Side-chain replacements in a minibinder against RdgC

The target was the recombination-associated protein RdgC from Betaproteobacteria.

Target sequence: MSTSFSYFEAEDRLLMIVQPGSHKLWLTRRLVQAIVRDVAAIFAKQVPGEGIPGAGSQAERIALEHQMAMNGEDLSPSDAGVSPLQFSNKAPPHASDSGTPLCTGLDAKAGKDYASIGFVIGDATLNIKLSRAGFHRLLRGVVMCGQQAGWMLQDVPPWLTQSLLGDLLGTLPTLDPEADGESEPDE

Starting minibinder sequence: GRRRMRIRLAKENPTRDEFMYVIFLSMFRIAPFAREKGWAARRVAPLLESMQEAVDTPGGREIEVELELTRRRFRLLVRFLRERLGLKVEELR

This is the structural model for those sequences.
């Protein structure tokens, strides 16, 4: 199973295409914002390692998990990890059909082994269930495409952006004294 | 004054995953350490950049980095890396 995202300026929408089946749908800026903020938060809350000594905070664990998913000694061209696509009522239109339906809602769940997100399209729901690594890649694709669109997405988690190193450095002052007092002994 | 000081950081006999885990999490510890001390970003940026690069580089098991710090700040940093983060630190000349 794979997903792709493309920004269409005329529609001011992300086109999402899901394989297999070439199912297509439009994502609005509002829904993309909900994905990168709210769905990402639900997903991060379930990161493994809660209560394991030495595992680090939730924020640290999700950042490491994301790095592992992106660097991928186990990278696969597709996420073969969990479930095929599932539909609650009827299959959404294929990419080759006339008209692309608008996604109007989301339903997300996450666990220790997988995460799922449902895209509401008319009276159907396109349900996607991925390994946690696959879900990291989906979230990154959404973020990158929204940034390419020039959308000013708010509250994107630091672990999901390419500027994590920049965010860490940004917590530090730009200048400090270059004083000779630094030769004094430390207690 | 500030001096250019080269260090080598490693984890003893790590697997690649252990290396990535330790080095990546250390980045989250070094930034608050520097902030608590009031250090400018440029004082630790080479270290954090080298850590990120090492995590991104297949097969990486150690880091060499040059830092521009006073002898006092260098001593504080090395102590932190060794004692709080458990890293092997060698000063190179």
């Amino acid at each position: 199973m794979s997903t792709s995202f493309s920004y269409f300026e005329a529609e001011d929408r992300l086109l999402m295409i899901v394989q297999p089946g070439s199912h297509k749908l439009w994502l609005t800026r509002r829904l993309v914002q909900a994905i990168v903020r709210d769905v990402a938060a639900i997903f991060a809350k379930q990161v493994p390692g809660e209560g394991i000594p030495g595992a680090g905070s939730q924020a640290e664990r999700i950042a490491l998990e994301h790095q592992m998913a992106m660097n991928g000694e186990d990278l696969s061209p597709s996420d073969a990890g969990v479930s095929p696509l599932q539909f609650s009522n009827k299959a959404p239109p294929h990419a080759s059909d006339s008209g692309t339906p608008l996604c109007t809602g989301l339903d997300a769940k996450a666990g220790k082994d997988y995460a799922s997100i449902g895209f509401v399209i008319g009276d159907a729901t396109l349900n996607i269930k991925l390994s946690r690594a696959g879900f990291h890649r989906l979230l990154r694709g959404v973020v990158m495409c929204g940034q390419q669109a020039g959308w000013m997405l708010q509250d994107v988690p630091p672990w999901l952006t390419q500027s994590l190193l920049g965010d860490l450095l940004g917590t530090l002052p730009t200048l400090d004294p270059e004083a000779d007092g630094e030769s004094e002994p430390d207690e | 004054g500030r001096r250019r000081m080269r260090i080598r950081l490693a984890k003893e006999n790590p697997t690649r995953d252990e290396f990535m885990y330790v080095i990546f999490l250390s980045m989250f510890r070094i930034a608050p350490f520097a902030r608590e001390k009031g250090w400018a970003a440029r004082r630790v940026a080479p270290l954090l950049e080298s850590m990120q690069e090492a995590v991104d580089t297949p097969g990486g098991r150690e880091i060499e980095v040059e830092l521009e710090l006073t002898r006092r700040r260098f001593r504080l940093l090395v102590r932190f890396l060794r004692e709080r983060l458990g890293l092997k630190v060698e000063e190179l000349r």

All structures and binding outcomes described here were predicted by computation, and none was measured.

1. L76K left predicted binding unchanged, and the starting design remained the incumbent. Neither leucine nor lysine at this position in the binder's helix 3 made a lasting contact with the target. Nearby, binder Arg72 gained a salt bridge to target Glu184, with no evident benefit.

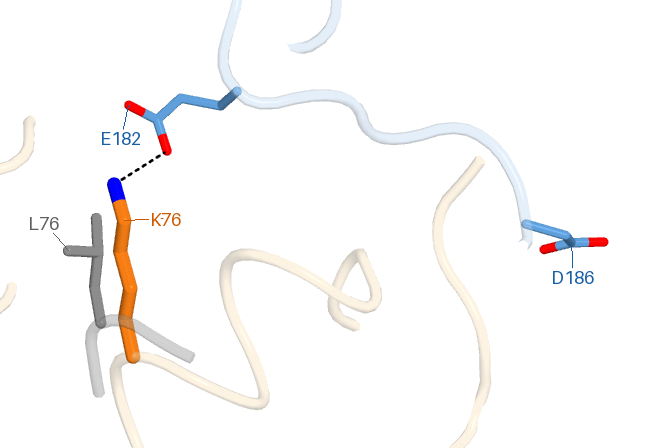
L76K is shown with target Glu182 and Asp186, with the old side chain in gray, the new one in orange and the target's residues in blue. In every panel, a dashed line is a polar contact in that particular model; the text goes by what most predictions agree on, which may be fewer bonds.

2. A34E caused a large predicted loss and was discarded. Ala34, in the binder's helix 1, had rested against target Leu172, whereas the glutamate variant could not be placed reliably on the target. A longer, charged side chain probably fitted poorly where a methyl group had met a hydrophobic surface.

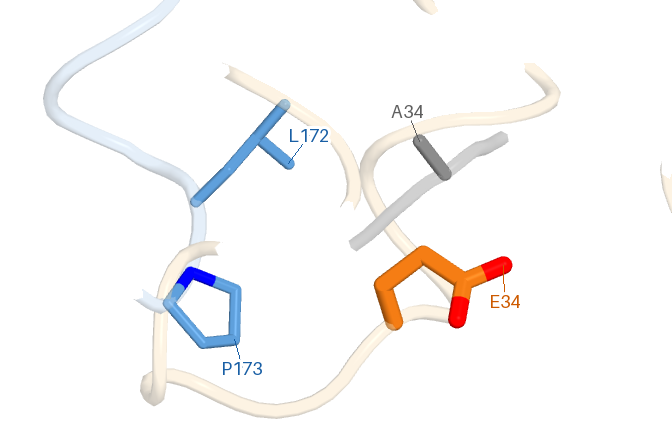
The A34E variant is laid onto the earlier design's pose, beside target Leu172 and Pro173.

3. M20G made the design less likely to bind, by the model, and was not kept. Met20 in binder helix 1 had lain against target Met68, a contact that glycine could not maintain. Binder Val55 also lost target Gln67, although binder Gln52 picked up target Leu165. The likely cost was the missing hydrophobic contact, perhaps compounded by glycine's tendency to loosen a helix.

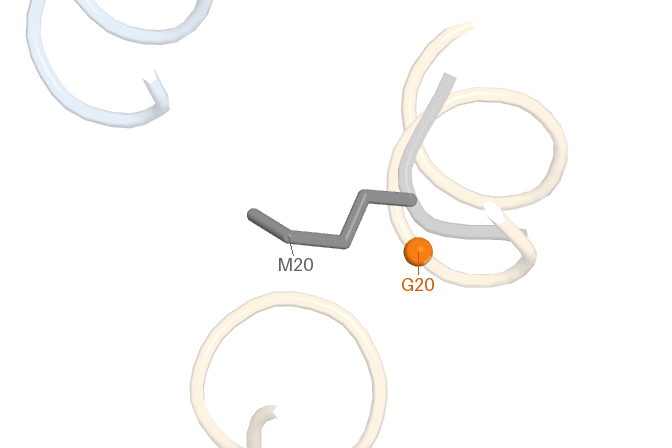
M20G is shown with the old binder laid onto the new pose and no target residue near enough to draw.

4. Q52M made no appreciable difference to predicted binding, so the incumbent stood. Gln52 in binder helix 2 had only grazed target Gln67 and Leu165. Methionine settled against target Leu164, and binder Arg2 came into contact with target Asp180. Methionine and leucine are natural hydrophobic partners, but the pairing brought no net advantage here.

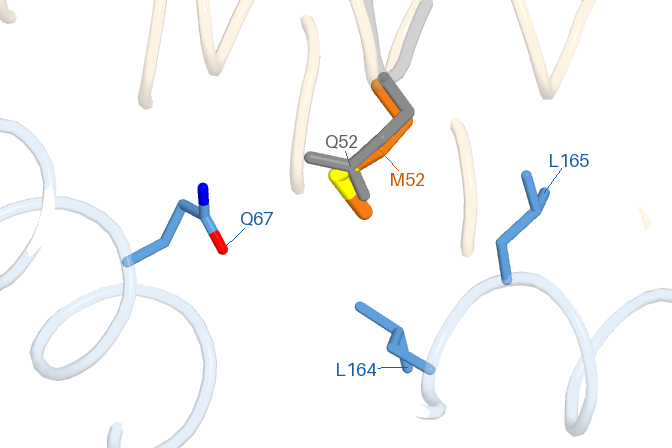
Q52M is shown with target Gln67, Leu164 and Leu165.

5. With G38R, predicted binding was sharply reduced, and the replacement was dropped. Gly38, in the loop between binder helices 1 and 2, had merely brushed target Pro173 and Asp176. With arginine there, the model found no convincing arrangement of the complex. Such light contacts did not explain the loss, which suggested a need for glycine's small size or backbone freedom.

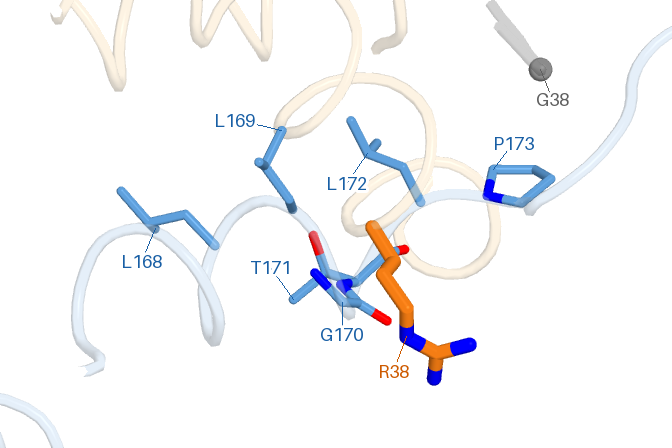
The G38R variant is laid onto the earlier design's pose, with target Leu168 through Pro173.

6. G38D left the design far less likely to bind, by the model, and was also rejected. The glycine's faint contacts with target Pro173 and Asp176 again gave way to an uncertain binding mode. Since opposite charges fared alike in this binder loop, the sign of the charge was unlikely to be the cause.

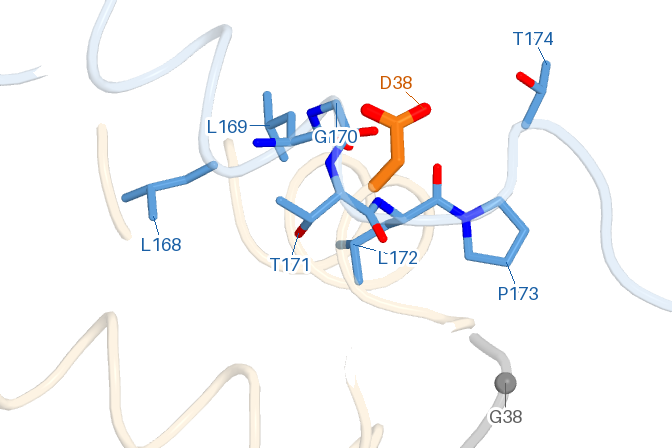
The G38D variant is laid onto the earlier design's pose, with target Leu168 through Thr174.

7. R79K was neutral for predicted binding and was not carried forward. It preserved the positive charge at a site in binder helix 3 where neither side chain consistently reached the target, so there was little at the interface to change.

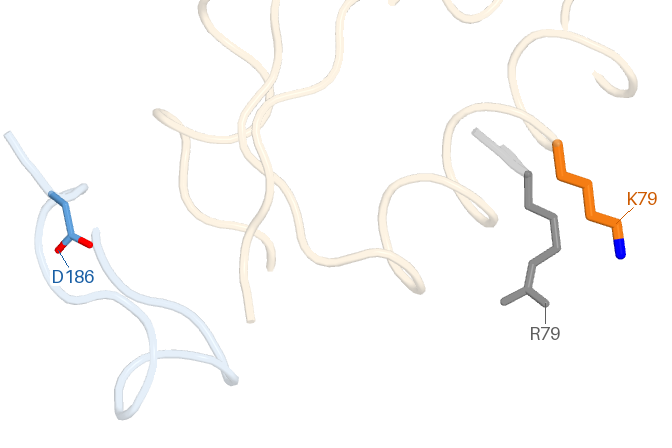
R79K is shown with target Asp186.

8. A45K brought neither a predicted gain nor a loss, and the incumbent stayed. Ala45 in binder helix 2 had touched target Leu169, and lysine did the same. Binder Gly1 also gained a backbone-to-backbone hydrogen bond with target Glu184. Lysine's hydrocarbon stem presumably stood in for the methyl group while its charge remained in solvent.

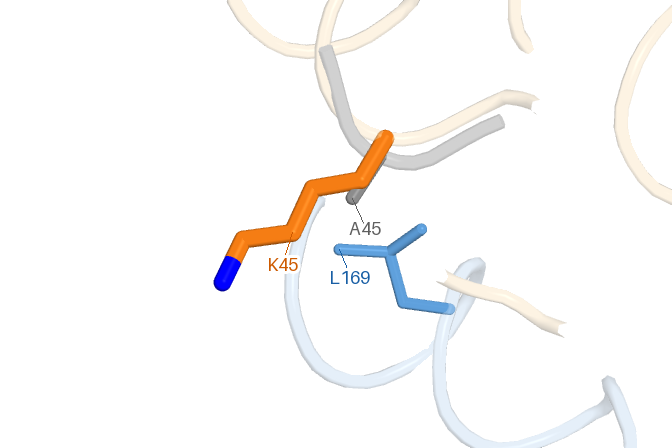
A45K is shown with target Leu169.

9. After A45R, predicted binding was essentially the same, and alanine was retained. Arginine also preserved the contact with target Leu169, while binder Leu25 lost its contact with target Glu60. Tolerance of both long side chains suggested that binder position 45 had open space beside it.

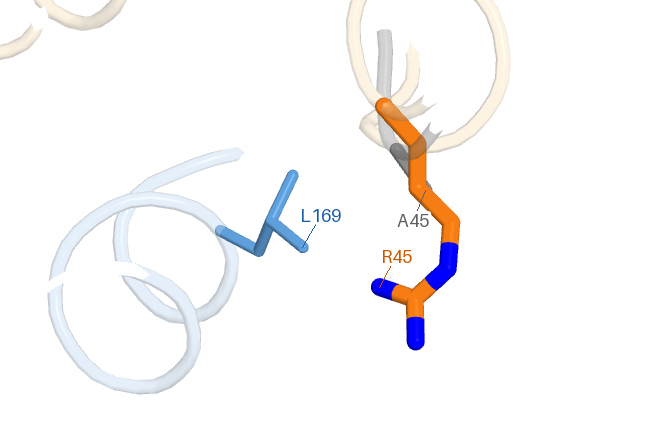
A45R is shown with target Leu169.

10. G38L produced a large predicted loss and was set aside. Where the binder's glycine had skimmed target Pro173 and Asp176, leucine yielded no dependable complex. Positive, negative and hydrophobic side chains had now all done similar damage. The loop may have required a backbone conformation that favors glycine, or had no room for a side chain beside the target.

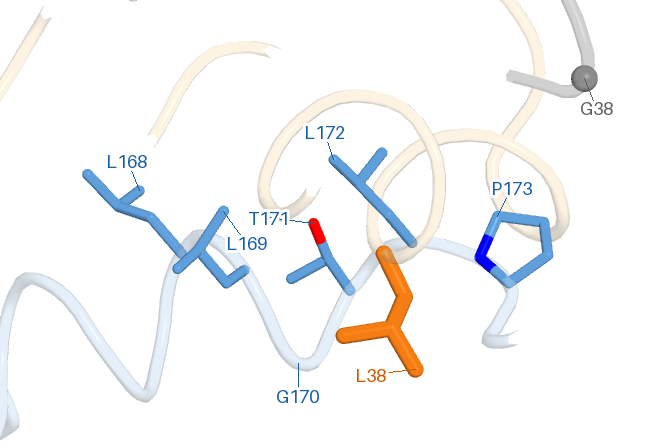
The G38L variant is laid onto the earlier design's pose, with target Leu168 through Pro173.

11. P32D improved predicted binding, and this variant became the incumbent. Pro32 in binder helix 1 had made no persistent target contact, and the aspartate sat near target Glu60, a like-charge pairing that could hardly explain a gain. Binder Arg35 acquired a hydrogen bond to target Thr171, while binder Leu25 parted from target Glu60. Proline lacks the amide hydrogen needed for helical hydrogen bonding, so its removal plausibly steadied the helix enough to outweigh any repulsion.

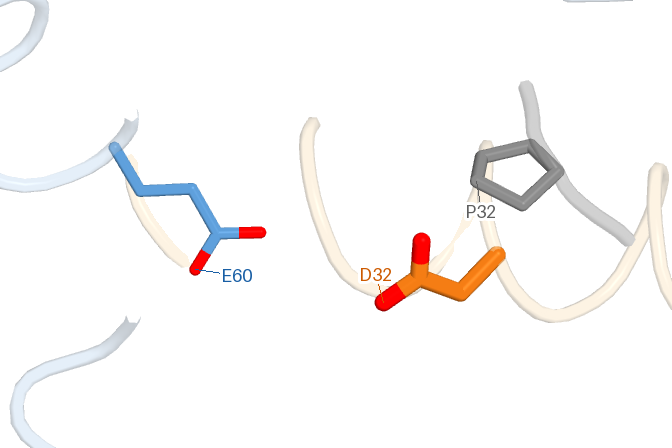
P32D is shown with target Glu60.

12. A40N, made on the incumbent carrying Asp32, left predicted binding about level and was not adopted. Ala40 in the binder's loop had leaned on target Asp176 and hydrogen-bonded to it through its own backbone. Asparagine instead touched target Thr174 and bonded to the target backbone at Thr174 and Leu175. Binder Arg42 gained a salt bridge to target Asp176 as binder Arg73 lost its own, and these exchanges apparently balanced.

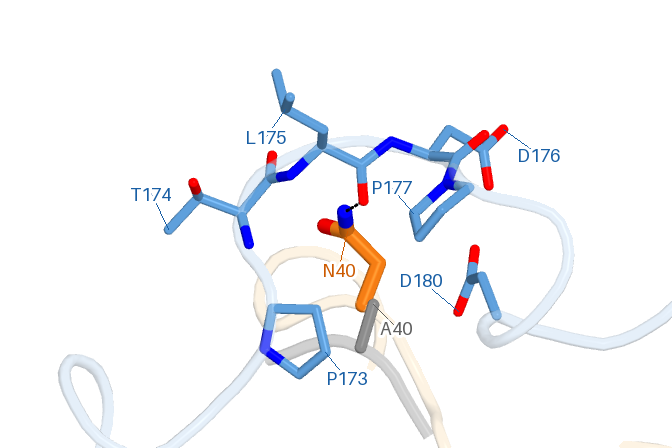
A40N is shown with target Pro173 through Pro177 and Asp180.

13. D17R made the design more likely to bind, by the model, and joined P32D in the incumbent. Asp17 in binder helix 1 had held a negative charge close to target Glu73. Arginine formed a salt bridge with that glutamate and lay against target Pro77, while binder Tyr21 gained a contact with target Leu75. Turning repulsion into attraction was the simplest explanation, possibly helped by the added packing.

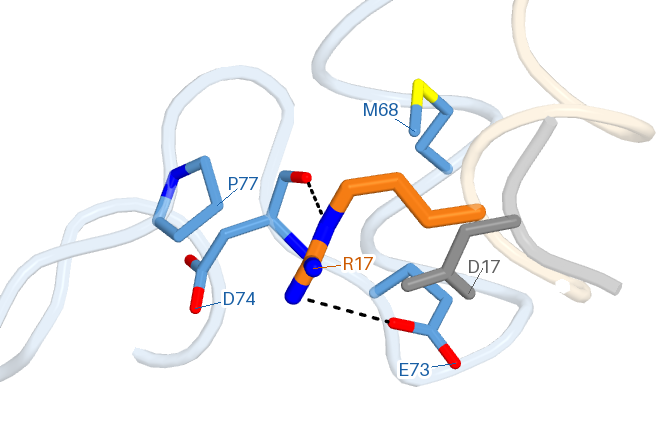
D17R is shown with target Met68, Glu73, Asp74 and Pro77.

14. F24L gave a predicted gain and was carried forward with P32D and D17R. Phe24 in binder helix 1 had contacted target Leu64, Gln67, Met68 and Leu164, of which leucine kept only Leu64 and Gln67. New hydrogen bonds linked binder Arg42 to the backbone of target Thr174, binder Gln52 to target Gln67, and binder Asp56 to target Asn71. The smaller hydrophobic side chain may have let the surrounding surfaces settle together better, even though it touched less of the target itself.

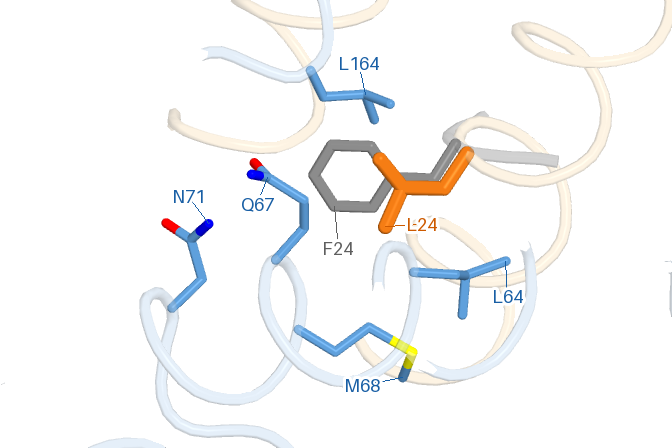
F24L is shown with target Leu64, Gln67, Met68, Asn71 and Leu164.

15. D56A did not noticeably shift predicted binding, and the incumbent was kept. Asp56 in binder helix 2 had hydrogen-bonded to target Asn71, which alanine scarcely reached. Binder Gln52 traded its bond with target Gln67 for contact with target Leu165 and a hydrogen bond to that residue's backbone. Binder Ala41 gained target Leu169, and binder Arg43 lost its salt bridge to target Asp180. The bond to Asn71 seemed dispensable, or was compensated by this rearrangement.

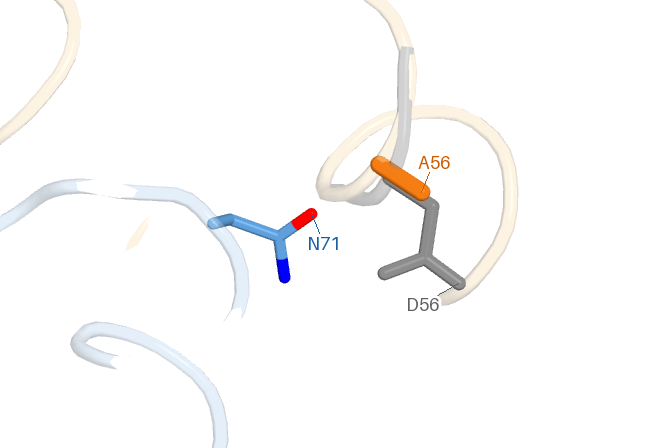
D56A is shown with target Asn71.

16. With R73Y, the design was about as likely to bind as the incumbent, by the model, and did not displace it. Arg73 in binder helix 3 had formed a salt bridge with target Asp176, whereas tyrosine made only glancing contact with target Ala179. Binder Arg42 also lost its bond to the backbone of target Thr174 and its salt bridge to target Asp180. These polar links probably contributed little, as often happens when water competes for them.

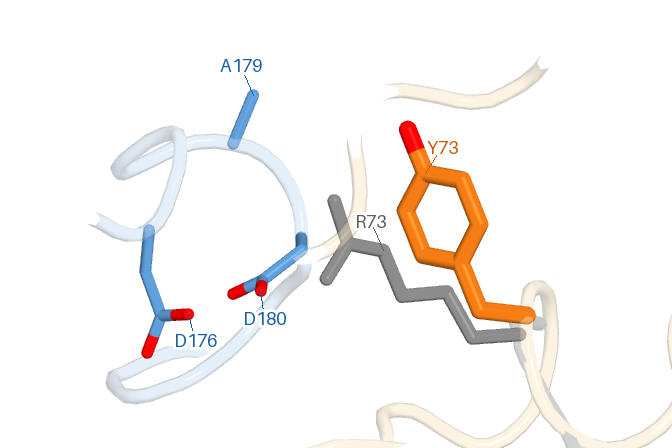
R73Y is shown with target Asp176, Ala179 and Asp180.

17. R73H left predicted binding unchanged and was not retained. Histidine gave up the salt bridge to target Asp176 and found no stable partner on the target. Binder Arg42 again lost its bond to target Thr174, while binder Ala41 gained contact with target Leu169. Both replacements thus suggested that the salt bridge from binder Arg73 was optional.

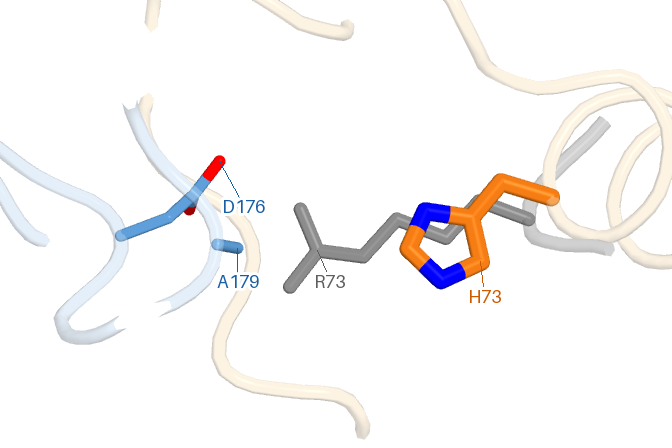
R73H is shown with target Asp176 and Ala179.

The best design of the series combined D17R, F24L and P32D. By the model, it was far more likely to bind than the starting design, and its interface was predicted with confidence.

Final minibinder sequence: GRRRMRIRLAKENPTRREFMYVILLSMFRIADFAREKGWAARRVAPLLESMQEAVDTPGGREIEVELELTRRRFRLLVRFLRERLGLKVEELR

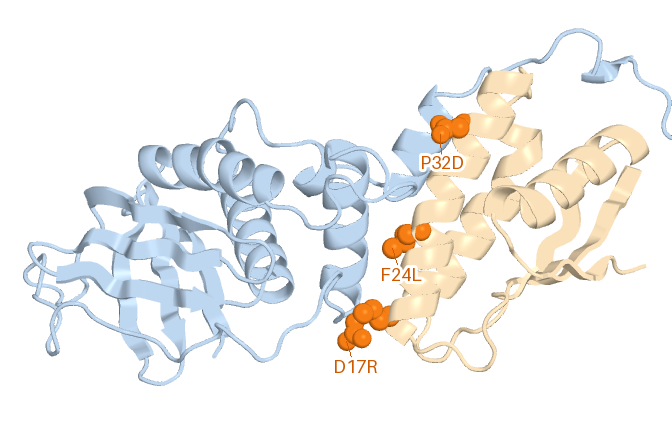
The whole final complex is shown with the target in pale blue, the binder in pale orange and the side chains changed by D17R, F24L and P32D as orange spheres.

The predictions favored a binder that met this target's leucine-rich surface with well-fitted hydrophobic side chains, particularly along helix 1. Binder position 20 did better with methionine against target Met68 than with glycine, position 24 with leucine against target Leu64 and Gln67 than with phenylalanine, and position 34 with alanine against target Leu172 than with glutamate. Binder position 17 favored a positive arginine facing target Glu73. Backbone shape appeared to matter too, with glycine preferred at binder position 38 and aspartate preferred over proline at 32, although no other residue was tried at 32.

The modelled interface also rested on binder Tyr21 against target Leu64, Met68 and Leu75, binder Met27, Phe28 and Ala31 around target Leu168, and binder Ala41 and Leu48 against target Leu172 and Leu169, respectively. Binder Arg29, Arg42 and Arg43 paired with target acidic residues. None of these was replaced, so their preferences remained untested. Binder positions 40, 45, 52, 56, 73, 76 and 79 accepted the replacements tried without predicted benefit, so an extra contact was no assurance of a gain. In the binder, the predictions favored avoiding a negative charge at 17, loss of the side chain at 20, a bulky ring at 24, proline at 32, a long acidic side chain at 34, and replacement of the glycine at 38.